Refining a nanobody against a bacterial mRNA interferase

We start with a nanobody of 122 residues, placed against an mRNA interferase from the Terrabacteria group of bacteria, or possibly one domain of that protein.

The target sequence: MIRRGDIHSVNLDPTRGSEANKRRPAVIVSNNEANATATRLGRGVITVVPVTSNIERIYPFQVLLAAVDTGLDRNSKAQAEQIRSIAVERVGARLGVVPNAIMLEIDEALRLHLGL

The starting nanobody: QVQLQESGGGLVQPGGSLRLSCSASGSISGILKMGWYRQALGKQRELVANIVINGYTRYIDSVKGRFTISRDNAKNMVYLQMNSLKPEDTAVYFCNALIVTESDPSTAKYYWGQGTQVTVSS

Modelled complex:
């Protein structure tokens, strides 16, 4: 099951340019109706925000994901500027969950980055 | 070992102001989030405000417009400016921080202060 706010291992390869690449954690940000349809059909897309453990600098469009809050192995950040659509087949095991309060921060980071 | 120490509590009349301070000391590599919780007599501890490393702040509705949280990263300090205080704000106020220590830079833990009493009464 793939739900908004869950953190899954995702395969981001192959990618181009400066985009995040290789297998890494990502936050599911597509709505649950779309997630359920893609999962049921075994095809379609899931929208994700990639996660990195490089937290030396956290920009306003990025959100802290502490290990203690999420179940991740390391303190990490969600990179809203790296939002992307991936094939549902690229979504792997669930690694953790973003608490609701922190999902609100991700919502604001997306609005900021996307100009909404 | 990390320690949080609050100061600035006291007795104030309704409509008055107080500024709470909290210092974090110890072998700190970084402070990812700092905030204030409060616990009134007979009630559960509740979030008041927090501020994350990127500057994003969050307040509970009952204090919006009256309280302002800020931090000084160089001094490992967080402040809560409390204006237009009401009797309902009476509580013990606790500093809380999510801290990365130098010995374990990949994992953060929550730390709590001992609390400072704020009493708003006529």
């Amino acid at each position: 099951m793939i739900r908004r706010g869950d953190i899954h291992s995702v395969n981001l390869d192959p990618t181009r340019g400066s985009e995040a690449n290789k297998r890494r954690p990502a936050v599911i940000v597509s709505n649950n109706e779309a997630n359920a349809t893609a999962t049921r059909l075994g095809r379609g897309v899931i929208t994700v925000v990639p996660v990195t453990s490089n937290i030396e600098r956290i920009y306003p469009f990025q959100v802290l994901l502490a290990a203690v809050d999420t179940g991740l192995d390391r303190n990490s950040k969600a990179q809203a500027e790296q939002i992307r659509s991936i094939a549902v087949e690229r979504v792997g095991a669930r690694l953790g969950v973003v608490p609701n309060a922190i999902m609100l921060e991700i919502d604001e980071a997306l609005r900021l980055h996307l100009g909404l | 070992q990390v320690q949080l120490q609050e100061s600035g509590g006291g007795l104030v009349q309704p409509g008055g102001s107080l500024r709470l301070s909290c210092s974090a000391s110890g072998s700190i590599s970084g402070i990812l989030k700092m905030g204030w919780y409060r616990q009134a007599l007979g009630k559960q501890r509740e979030l008041v405000a927090n501020i994350v490393i990127n500057g994003y702040t969050r307040y509970i509705d009952s204090v919006k417009g009256r309280f302002t949280i800020s931090r000084d990263n160089a001094k490992n300090m967080v402040y809560l400016q409390m204006n237009s205080l009401k009797p309902e704000d009476t509580a013990v106020y606790f500093c809380n921080a999510l801290i990365v220590t130098e010995s374990d830079p990949s994992t953060a833990k929550y730390y709590w202060g001992q609390g400072t009493q704020v009493t708003v009464s006529s």

Residues are numbered sequentially along each chain, without an antibody numbering scheme. All three of the nanobody's binding loops reach the target. Leu32 in CDR1 rests on the target's Leu64. In CDR2, Asn54 lies against the target's Ile58, and Tyr56 against its Glu105. Tyr110 in CDR3 covers the target's Val68 and Asp69, with a hydrogen bond to the aspartate.

Every structure and every effect on binding here is a computer prediction, not a measurement. Each step mutates the best nanobody so far, which we call the template, and is compared with it.

Step 1. We put histidine in place of Asn54 and isoleucine in place of Thr107, and the design ranks about the same. His54 leans on the target's Arg57 instead of its Ile58, while Ile107, like the threonine, only grazes the loop around the target's Asn75. The binder's Arg58 also comes to rest on the target's Glu105. These shifts apparently add little overall, and the template stays.

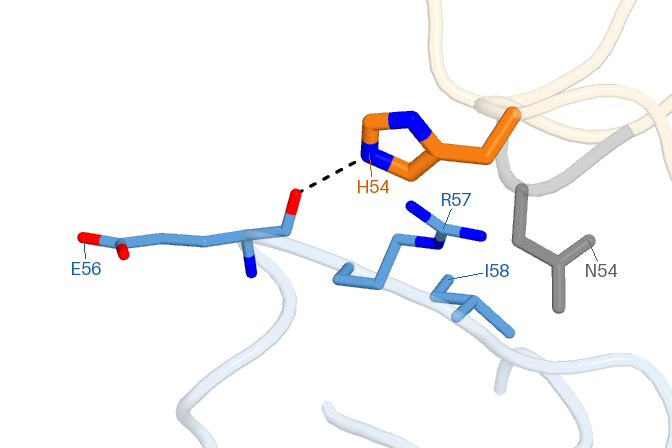
Histidine in place of Asn54 near the target's Glu56, Arg57 and Ile58, with the old side chain in gray, the new one in orange and target residues in blue. The close-ups each come from a single predicted structure, whose polar contacts are dashed; the description keeps to bonds found in a majority of the models.

Step 2. With aspartate in place of Ser106 and phenylalanine in place of Tyr110, the design ranks worse and has no reliable pose. Phenylalanine keeps the ring but lacks the hydroxyl that can bond to the target's Asp69. Asp106, meanwhile, brings negative charge to a position near the target's Asp73. Either could be responsible, and we keep neither.

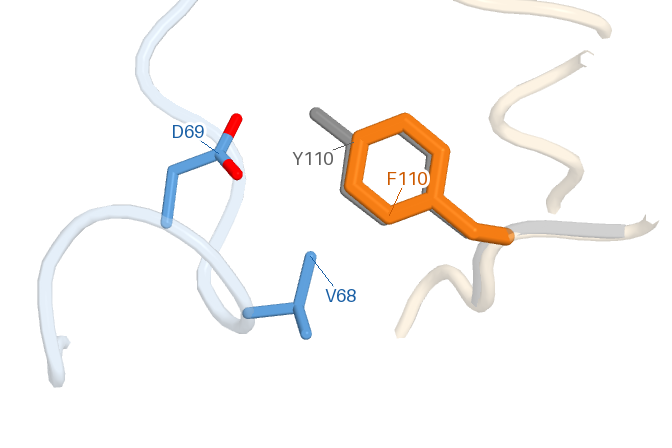
Phenylalanine in place of Tyr110, overlaid on the template's pose by the target's Val68 and Asp69.

Step 3. Now we have aspartate in place of Tyr56, serine in place of Ala108 and arginine in place of Tyr110. Predicted binding is sharply reduced, and the nanobody cannot be placed with confidence. Two interface rings are gone at once, and Asp56 puts an acid where tyrosine lay on the target's Glu105. Arginine might in principle pair with the target's Asp69, but it does not rescue this combination.

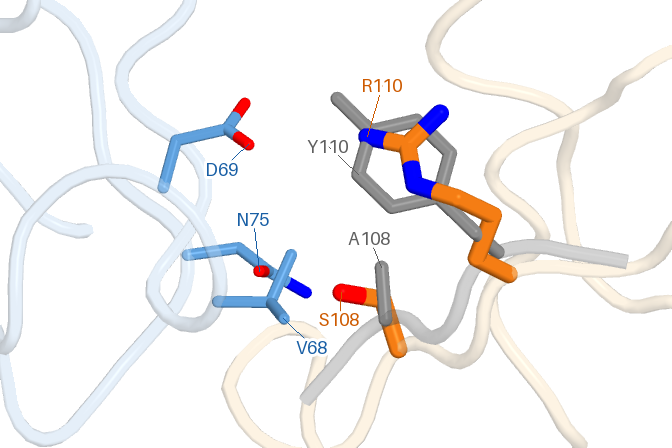
Arginine in place of Tyr110 and serine in place of Ala108, overlaid by the target's Val68, Asp69 and Asn75.

Step 4. Proline in place of Ala108, together with isoleucine in place of Tyr110, ranks far worse. No dependable pose emerges, so we reason from the template. Isoleucine is hydrophobic enough for the target's Val68 but cannot hydrogen-bond to its Asp69, and proline may restrict the shape of CDR3. The template is unchanged.

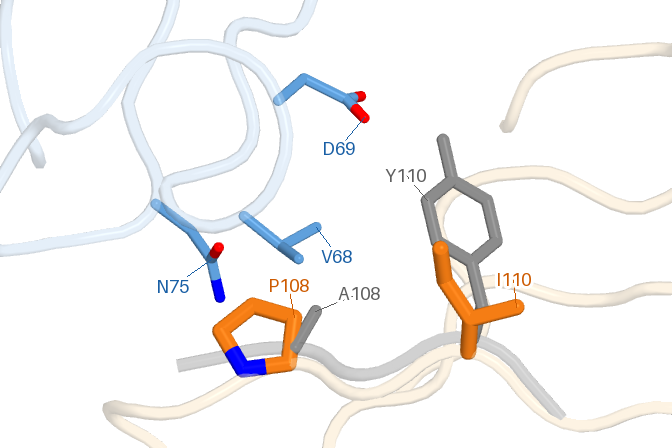
Isoleucine in place of Tyr110 and proline in place of Ala108, overlaid by the target's Val68, Asp69 and Asn75.

Step 5. This step has lysine in place of Asn54, glutamate in place of Tyr56 and methionine in place of Leu98. Predicted binding is essentially unchanged, although the nanobody sits differently. Lys54 finds no lasting partner, and Glu56 ends up near the like charge of the target's Asp69. Met98 lies on the target's Leu104 and Glu105, whereas the leucine only skimmed the stretch from Leu64 to Asp69. A tie in another pose says little about the original contacts, and we keep the template.

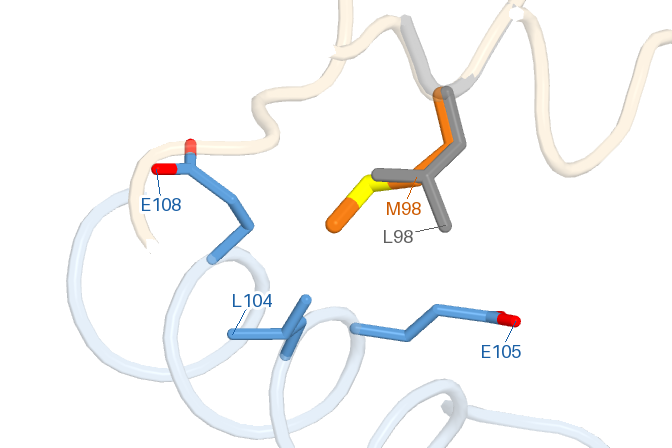
Methionine in place of Leu98, with the target's Leu104, Glu105 and Glu108.

Step 6. We try proline in place of Asn54 and lysine in place of Leu98. The design ranks far worse, and its placement is uncertain. Proline removes a backbone hydrogen-bond donor and may distort CDR2 beside the target's Ile58. Lysine brings a charge toward the target's nonpolar Leu64, Ala66 and Val68, which could be costly if it is buried. Both are dropped.

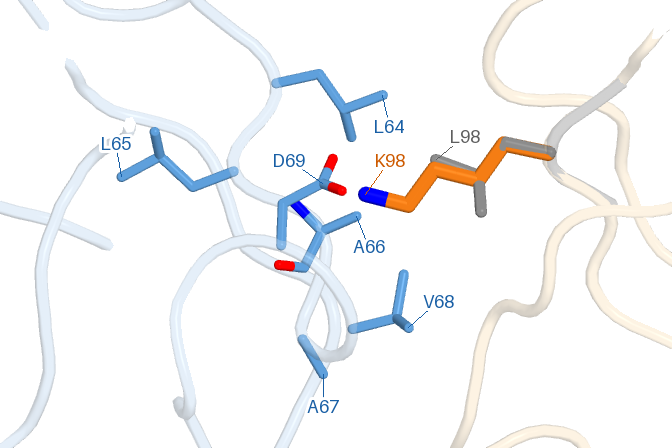
Lysine in place of Leu98, overlaid by the target's stretch from Leu64 to Asp69.

Step 7. With aspartate in place of Leu32, valine in place of Thr107 and histidine in place of Tyr110, predicted binding falls a long way. There is no trustworthy pose. Aspartate is a poor substitute in a leucine-to-leucine contact with the target's Leu64, and histidine may be too short to reach the target's Asp69 as tyrosine does. We cannot apportion the loss, and the template stays.

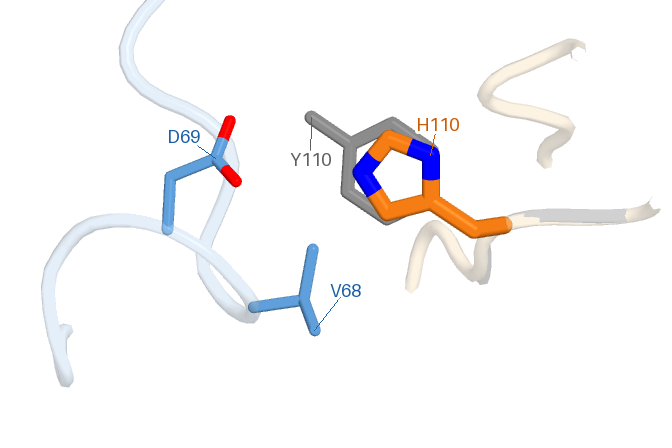
Histidine in place of Tyr110, overlaid by the target's Val68 and Asp69.

Step 8. Here we put serine in place of Asn54, leucine in place of Thr107 and serine in place of Ala108. The design ranks far better. CDR3 now engages the target's Asn75, which it previously only brushed: Ser108 makes a hydrogen bond that alanine's side chain cannot, and Leu107 and the unchanged Ser106 bond through their backbones. Ser54 has only slight contact with the target's Ile58, but the binder's Tyr56 gains the target's Pro60, and its Arg58 forms a salt bridge with the target's Glu105. The bonds to Asn75 are a plausible reason for the gain, though no single mutation can claim it. This becomes the template.

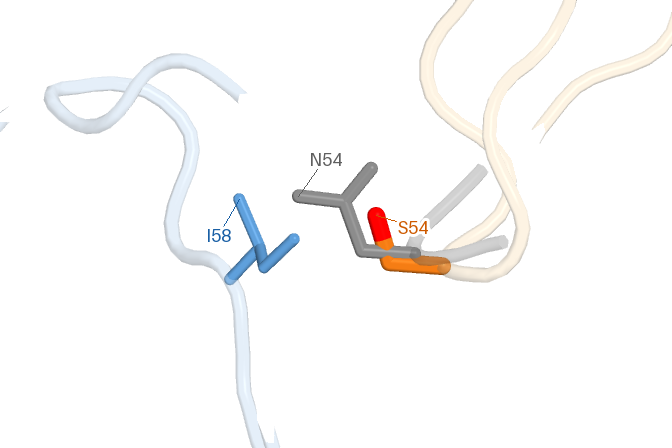
Serine in place of Asn54, beside the target's Ile58.

Step 9. Next come isoleucine in place of Ser54, phenylalanine in place of Tyr56 and leucine in place of Ser106. Predicted binding is greatly reduced, with no convincing pose. All three trade a hydroxyl-bearing side chain for a purely hydrophobic one. Leucine may disturb the backbone bonds from position 106 to the target's Asn75, or the CDR2 changes may upset the fit near its Ile58 and Pro60. None is carried forward.

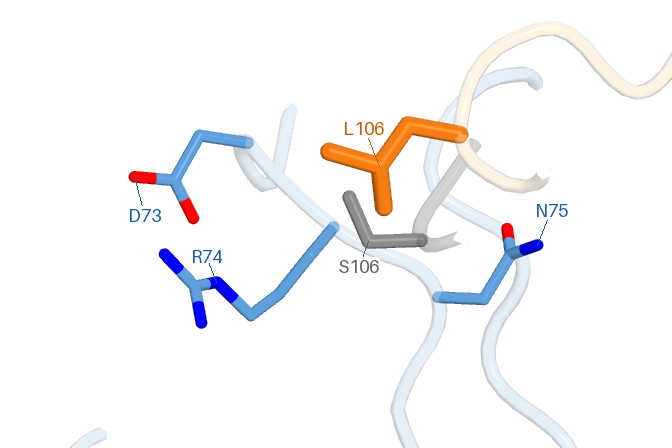
Leucine in place of Ser106, with the target's Asp73, Arg74 and Asn75.

Step 10. Aspartate in place of Pro105 and threonine in place of Ser106 give a design that ranks far worse. The pose is no longer well defined. Pro105 hardly met the target, but Ser106 held the target's Asn75 through its backbone. Threonine branches close to the backbone and could disfavor that geometry, while losing proline could loosen the loop. This step alone cannot separate the two, and the template stands.

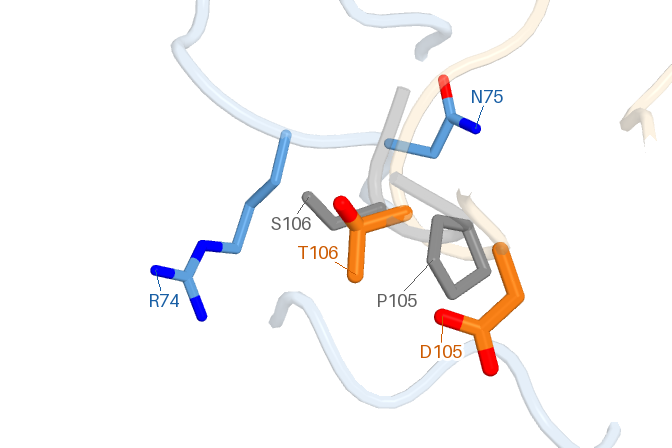
Threonine in place of Ser106 and aspartate in place of Pro105, with the target's Arg74 and Asn75.

Step 11. We put aspartate in place of Leu32 and isoleucine in place of Leu107, and predicted binding drops steeply. The nanobody finds no secure placement. In the template, Leu32 nestles against the target's Ile55 and Leu64, an unwelcoming spot for a charge. That makes aspartate the likelier cause, since isoleucine at 107 was tolerated in step 1, although that was before the backbone bond to the target's Asn75 formed. We discard both.

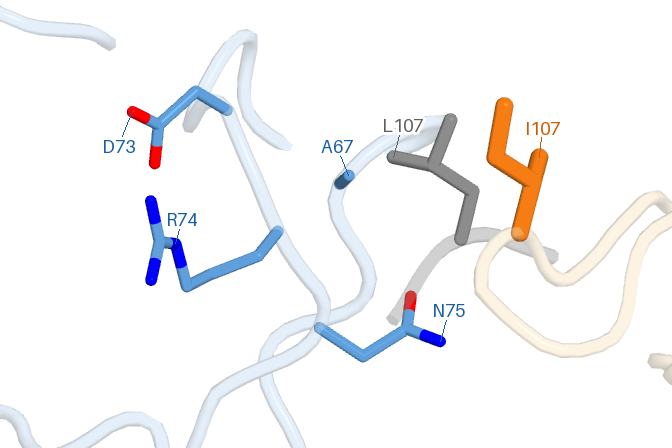
Isoleucine in place of Leu107, overlaid by the target's Ala67, Asp73, Arg74 and Asn75.

Step 12. With arginine in place of Gly30 and valine in place of Ile53, the design ranks better. Neither old residue had a steady contact. Arg30 now hydrogen-bonds to the backbone of the target's Ile55 and Glu56, a job that suits a long side chain rich in donors, while Val53 just grazes its Ile58. The binder's Val52 settles on the target's Leu64, and Tyr56 moves from the target's Pro60 to its Glu105. Arg58 loses a salt bridge to the target's Glu108, and Leu98 leaves the target's Ala66. The gains seem to outweigh the losses, and both mutations enter the template.

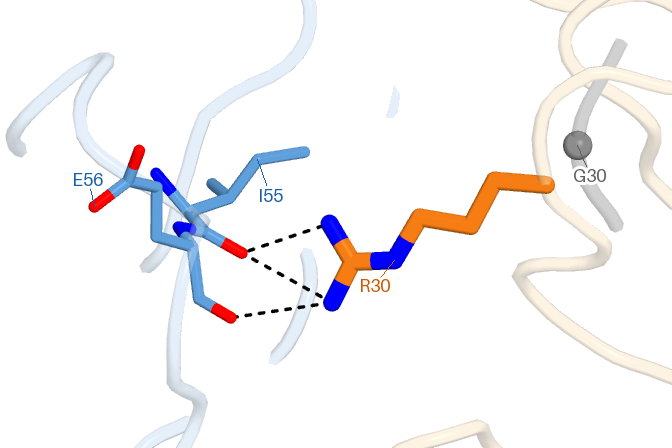
Arginine in place of Gly30, with the target's Ile55 and Glu56.

Step 13. Valine in place of Leu32, with phenylalanine in place of Tyr110, ranks far worse and leaves the pose in doubt. Both are conservative swaps, yet each removes something. Valine has less reach toward the target's Leu64, and phenylalanine gives up the hydrogen bond to its Asp69. Hydrophobicity alone is apparently not enough at one or both positions, so we keep the template.

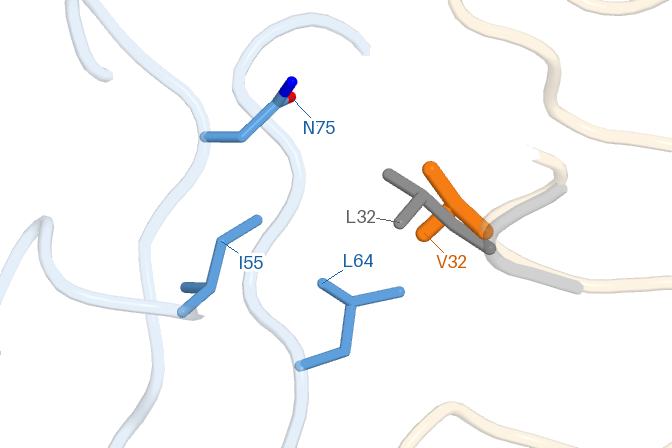
Valine in place of Leu32, overlaid by the target's Ile55, Leu64 and Asn75.

Step 14. We try serine in place of Glu102 and aspartate in place of Pro105, and predicted binding is improved. Position 102 has no steady contact before or after. Where proline only skimmed the target's Asn75, Asp105 bonds to it through the backbone and also rests against the target's Ile55. The same aspartate appeared in step 10, which casts suspicion on the threonine there, although the template has since changed and Ser102 may help indirectly. Both mutations are carried forward.

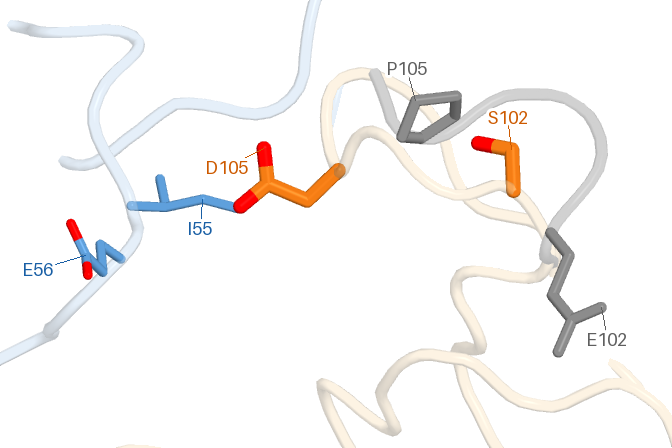
Aspartate in place of Pro105 and serine in place of Glu102, with the target's Ile55 and Glu56.

Step 15. With valine in place of Ile99 and arginine in place of Ser106, the design ranks worse. Position 99 makes no lasting contact either way. Arg106 keeps the backbone pairing with the target's Asn75, adds another bond to it and lies against its Arg74, so lost contacts do not explain the result. Two neighboring positive charges may be to blame, or valine may support the loop less well. The template stays.

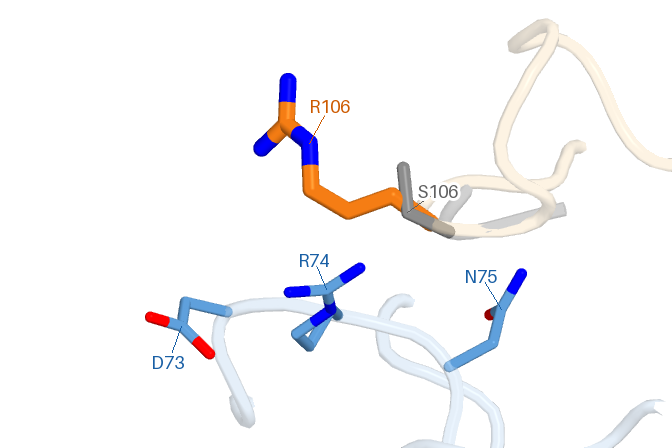
Arginine in place of Ser106, with the target's Asp73, Arg74 and Asn75.

Step 16. Threonine in place of Tyr56 and glutamate in place of Asp105 reduce predicted binding by a wide margin. The tyrosine lay across the target's Glu105 and Glu108, whereas the smaller threonine only brushes its Pro60. The binder's new glutamate keeps the backbone bond to the target's Asn75 but leaves its Ile55, and Arg58 comes away from the target's Ala101. Packing thins in both CDR2 and CDR3, which probably explains the drop. We take neither mutation.

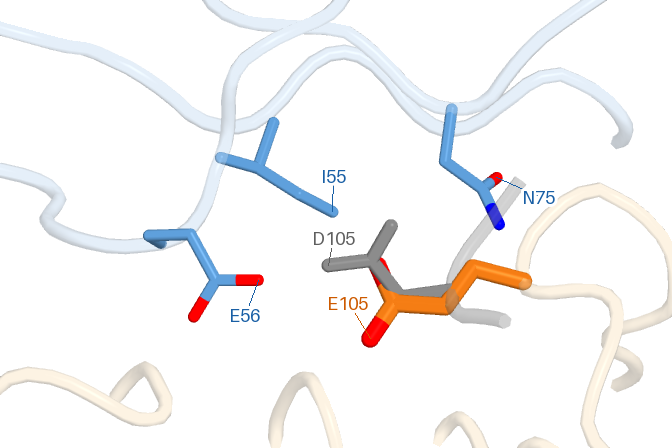
Glutamate in place of Asp105, with the target's Ile55, Glu56 and Asn75.

Step 17. Now we put leucine in place of Arg30, arginine in place of Lys33 and arginine in place of Ser108. The design ranks far worse, without a credible pose. Leucine's side chain cannot bond to the backbone of the target's Ile55 and Glu56. Arginine keeps the charge of Lys33, which forms a salt bridge with the target's Asp69, but changes its shape. At 108 it may be too bulky for serine's spot beside the target's Asn75. All three are set aside.

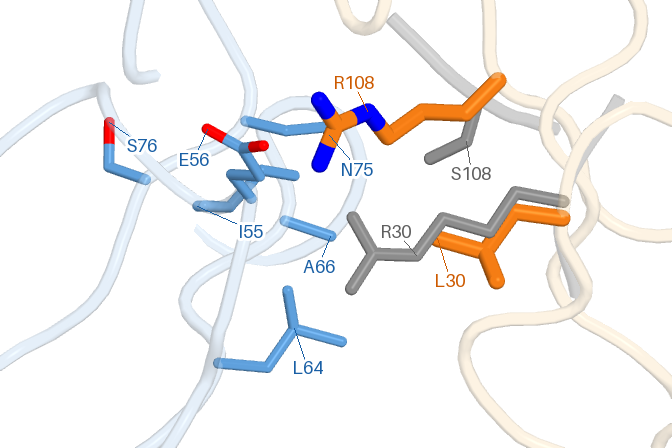
Arginine in place of Ser108 and leucine in place of Arg30, overlaid by target residues including Ile55, Glu56 and Asn75.

Step 18. With tyrosine in place of Val100, arginine in place of Ser106 and phenylalanine in place of Tyr110, predicted binding is much reduced. No firm pose is found. Val100 sat at the fringe of the target's Asn75, where a large ring might crowd the loop, and Phe110 again cannot bond to the target's Asp69. Arg106 still allowed a pose in step 15, which points toward the other two or the combination. The template holds.

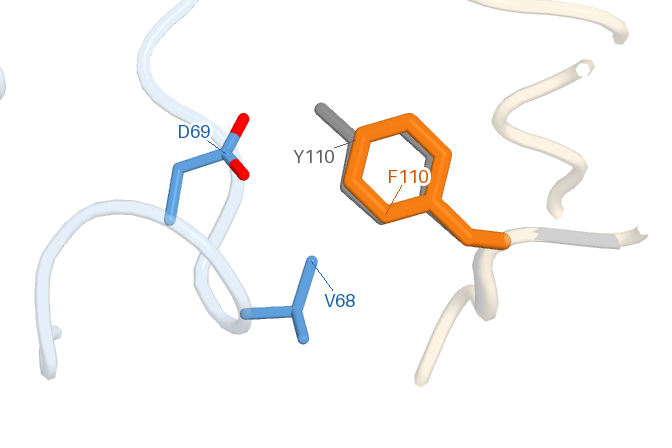
Phenylalanine in place of Tyr110, overlaid by the target's Val68 and Asp69.

Step 19. We put phenylalanine in place of Leu32, isoleucine in place of Asp105 and arginine in place of Tyr110. This ranks far worse, and its position on the target is unresolved. Phenylalanine may be too large against the target's Leu64, isoleucine may reshape the backbone that meets its Asn75, and arginine removes the ring from its Val68. Any of these could contribute, and none is kept.

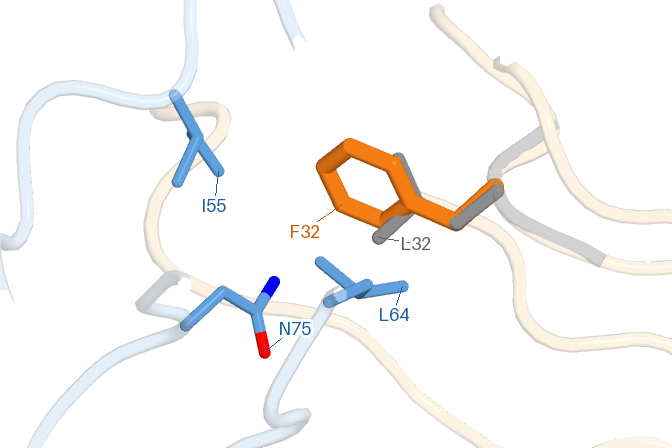
Phenylalanine in place of Leu32, with the target's Ile55, Leu64 and Asn75.

The best design overall is the template from step 14. It carries Arg30, Val53, Ser54, Ser102, Asp105, Leu107 and Ser108, ranks far better than the start, and has a confidently predicted interface.

The final sequence: QVQLQESGGGLVQPGGSLRLSCSASGSISRILKMGWYRQALGKQRELVANIVVSGYTRYIDSVKGRFTISRDNAKNMVYLQMNSLKPEDTAVYFCNALIVTSSDDSLSKYYWGQGTQVTVSS

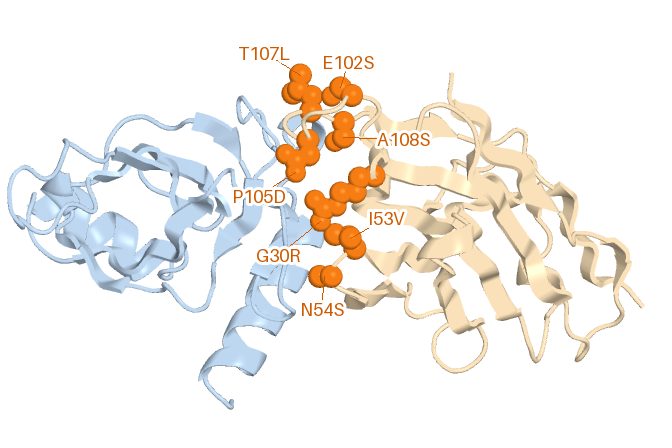
The whole final complex, with the target in pale blue, the binder in pale orange and side chains that differ from the start as orange spheres.

So what does this target want from a binder? The predictions favor a CDR3 that surrounds the target's Asn75 with hydrogen bonds, through the backbone at 105 to 107 and a small polar serine at 108. Aspartate at 105 also reaches the target's Ile55. Serine is preferred at 106, where every design with a larger residue ranks worse.

At the target's Val68 and Asp69, the predictions favor tyrosine at 110, which supplies both a ring and a hydrogen bond, along with lysine at 33 for a salt bridge. The target's Leu64 suits medium-sized hydrophobic partners, here Leu32 and Val52, and the backbone of its Ile55 and Glu56 suits a long donor such as Arg30. In CDR2, a small serine at 54 fits beside the target's Ile58, while Tyr56 and Arg58 cover the helix bearing the target's Ala101, Glu105 and Glu108.

The predictions argue against replacing Tyr110 or Leu32, even conservatively, against bulk at 106 or 108, and against trading the ring at 56 for a short side chain. Since every step changes several residues together, these preferences are inferred from patterns, and they are firmest where the same position fares alike in different combinations.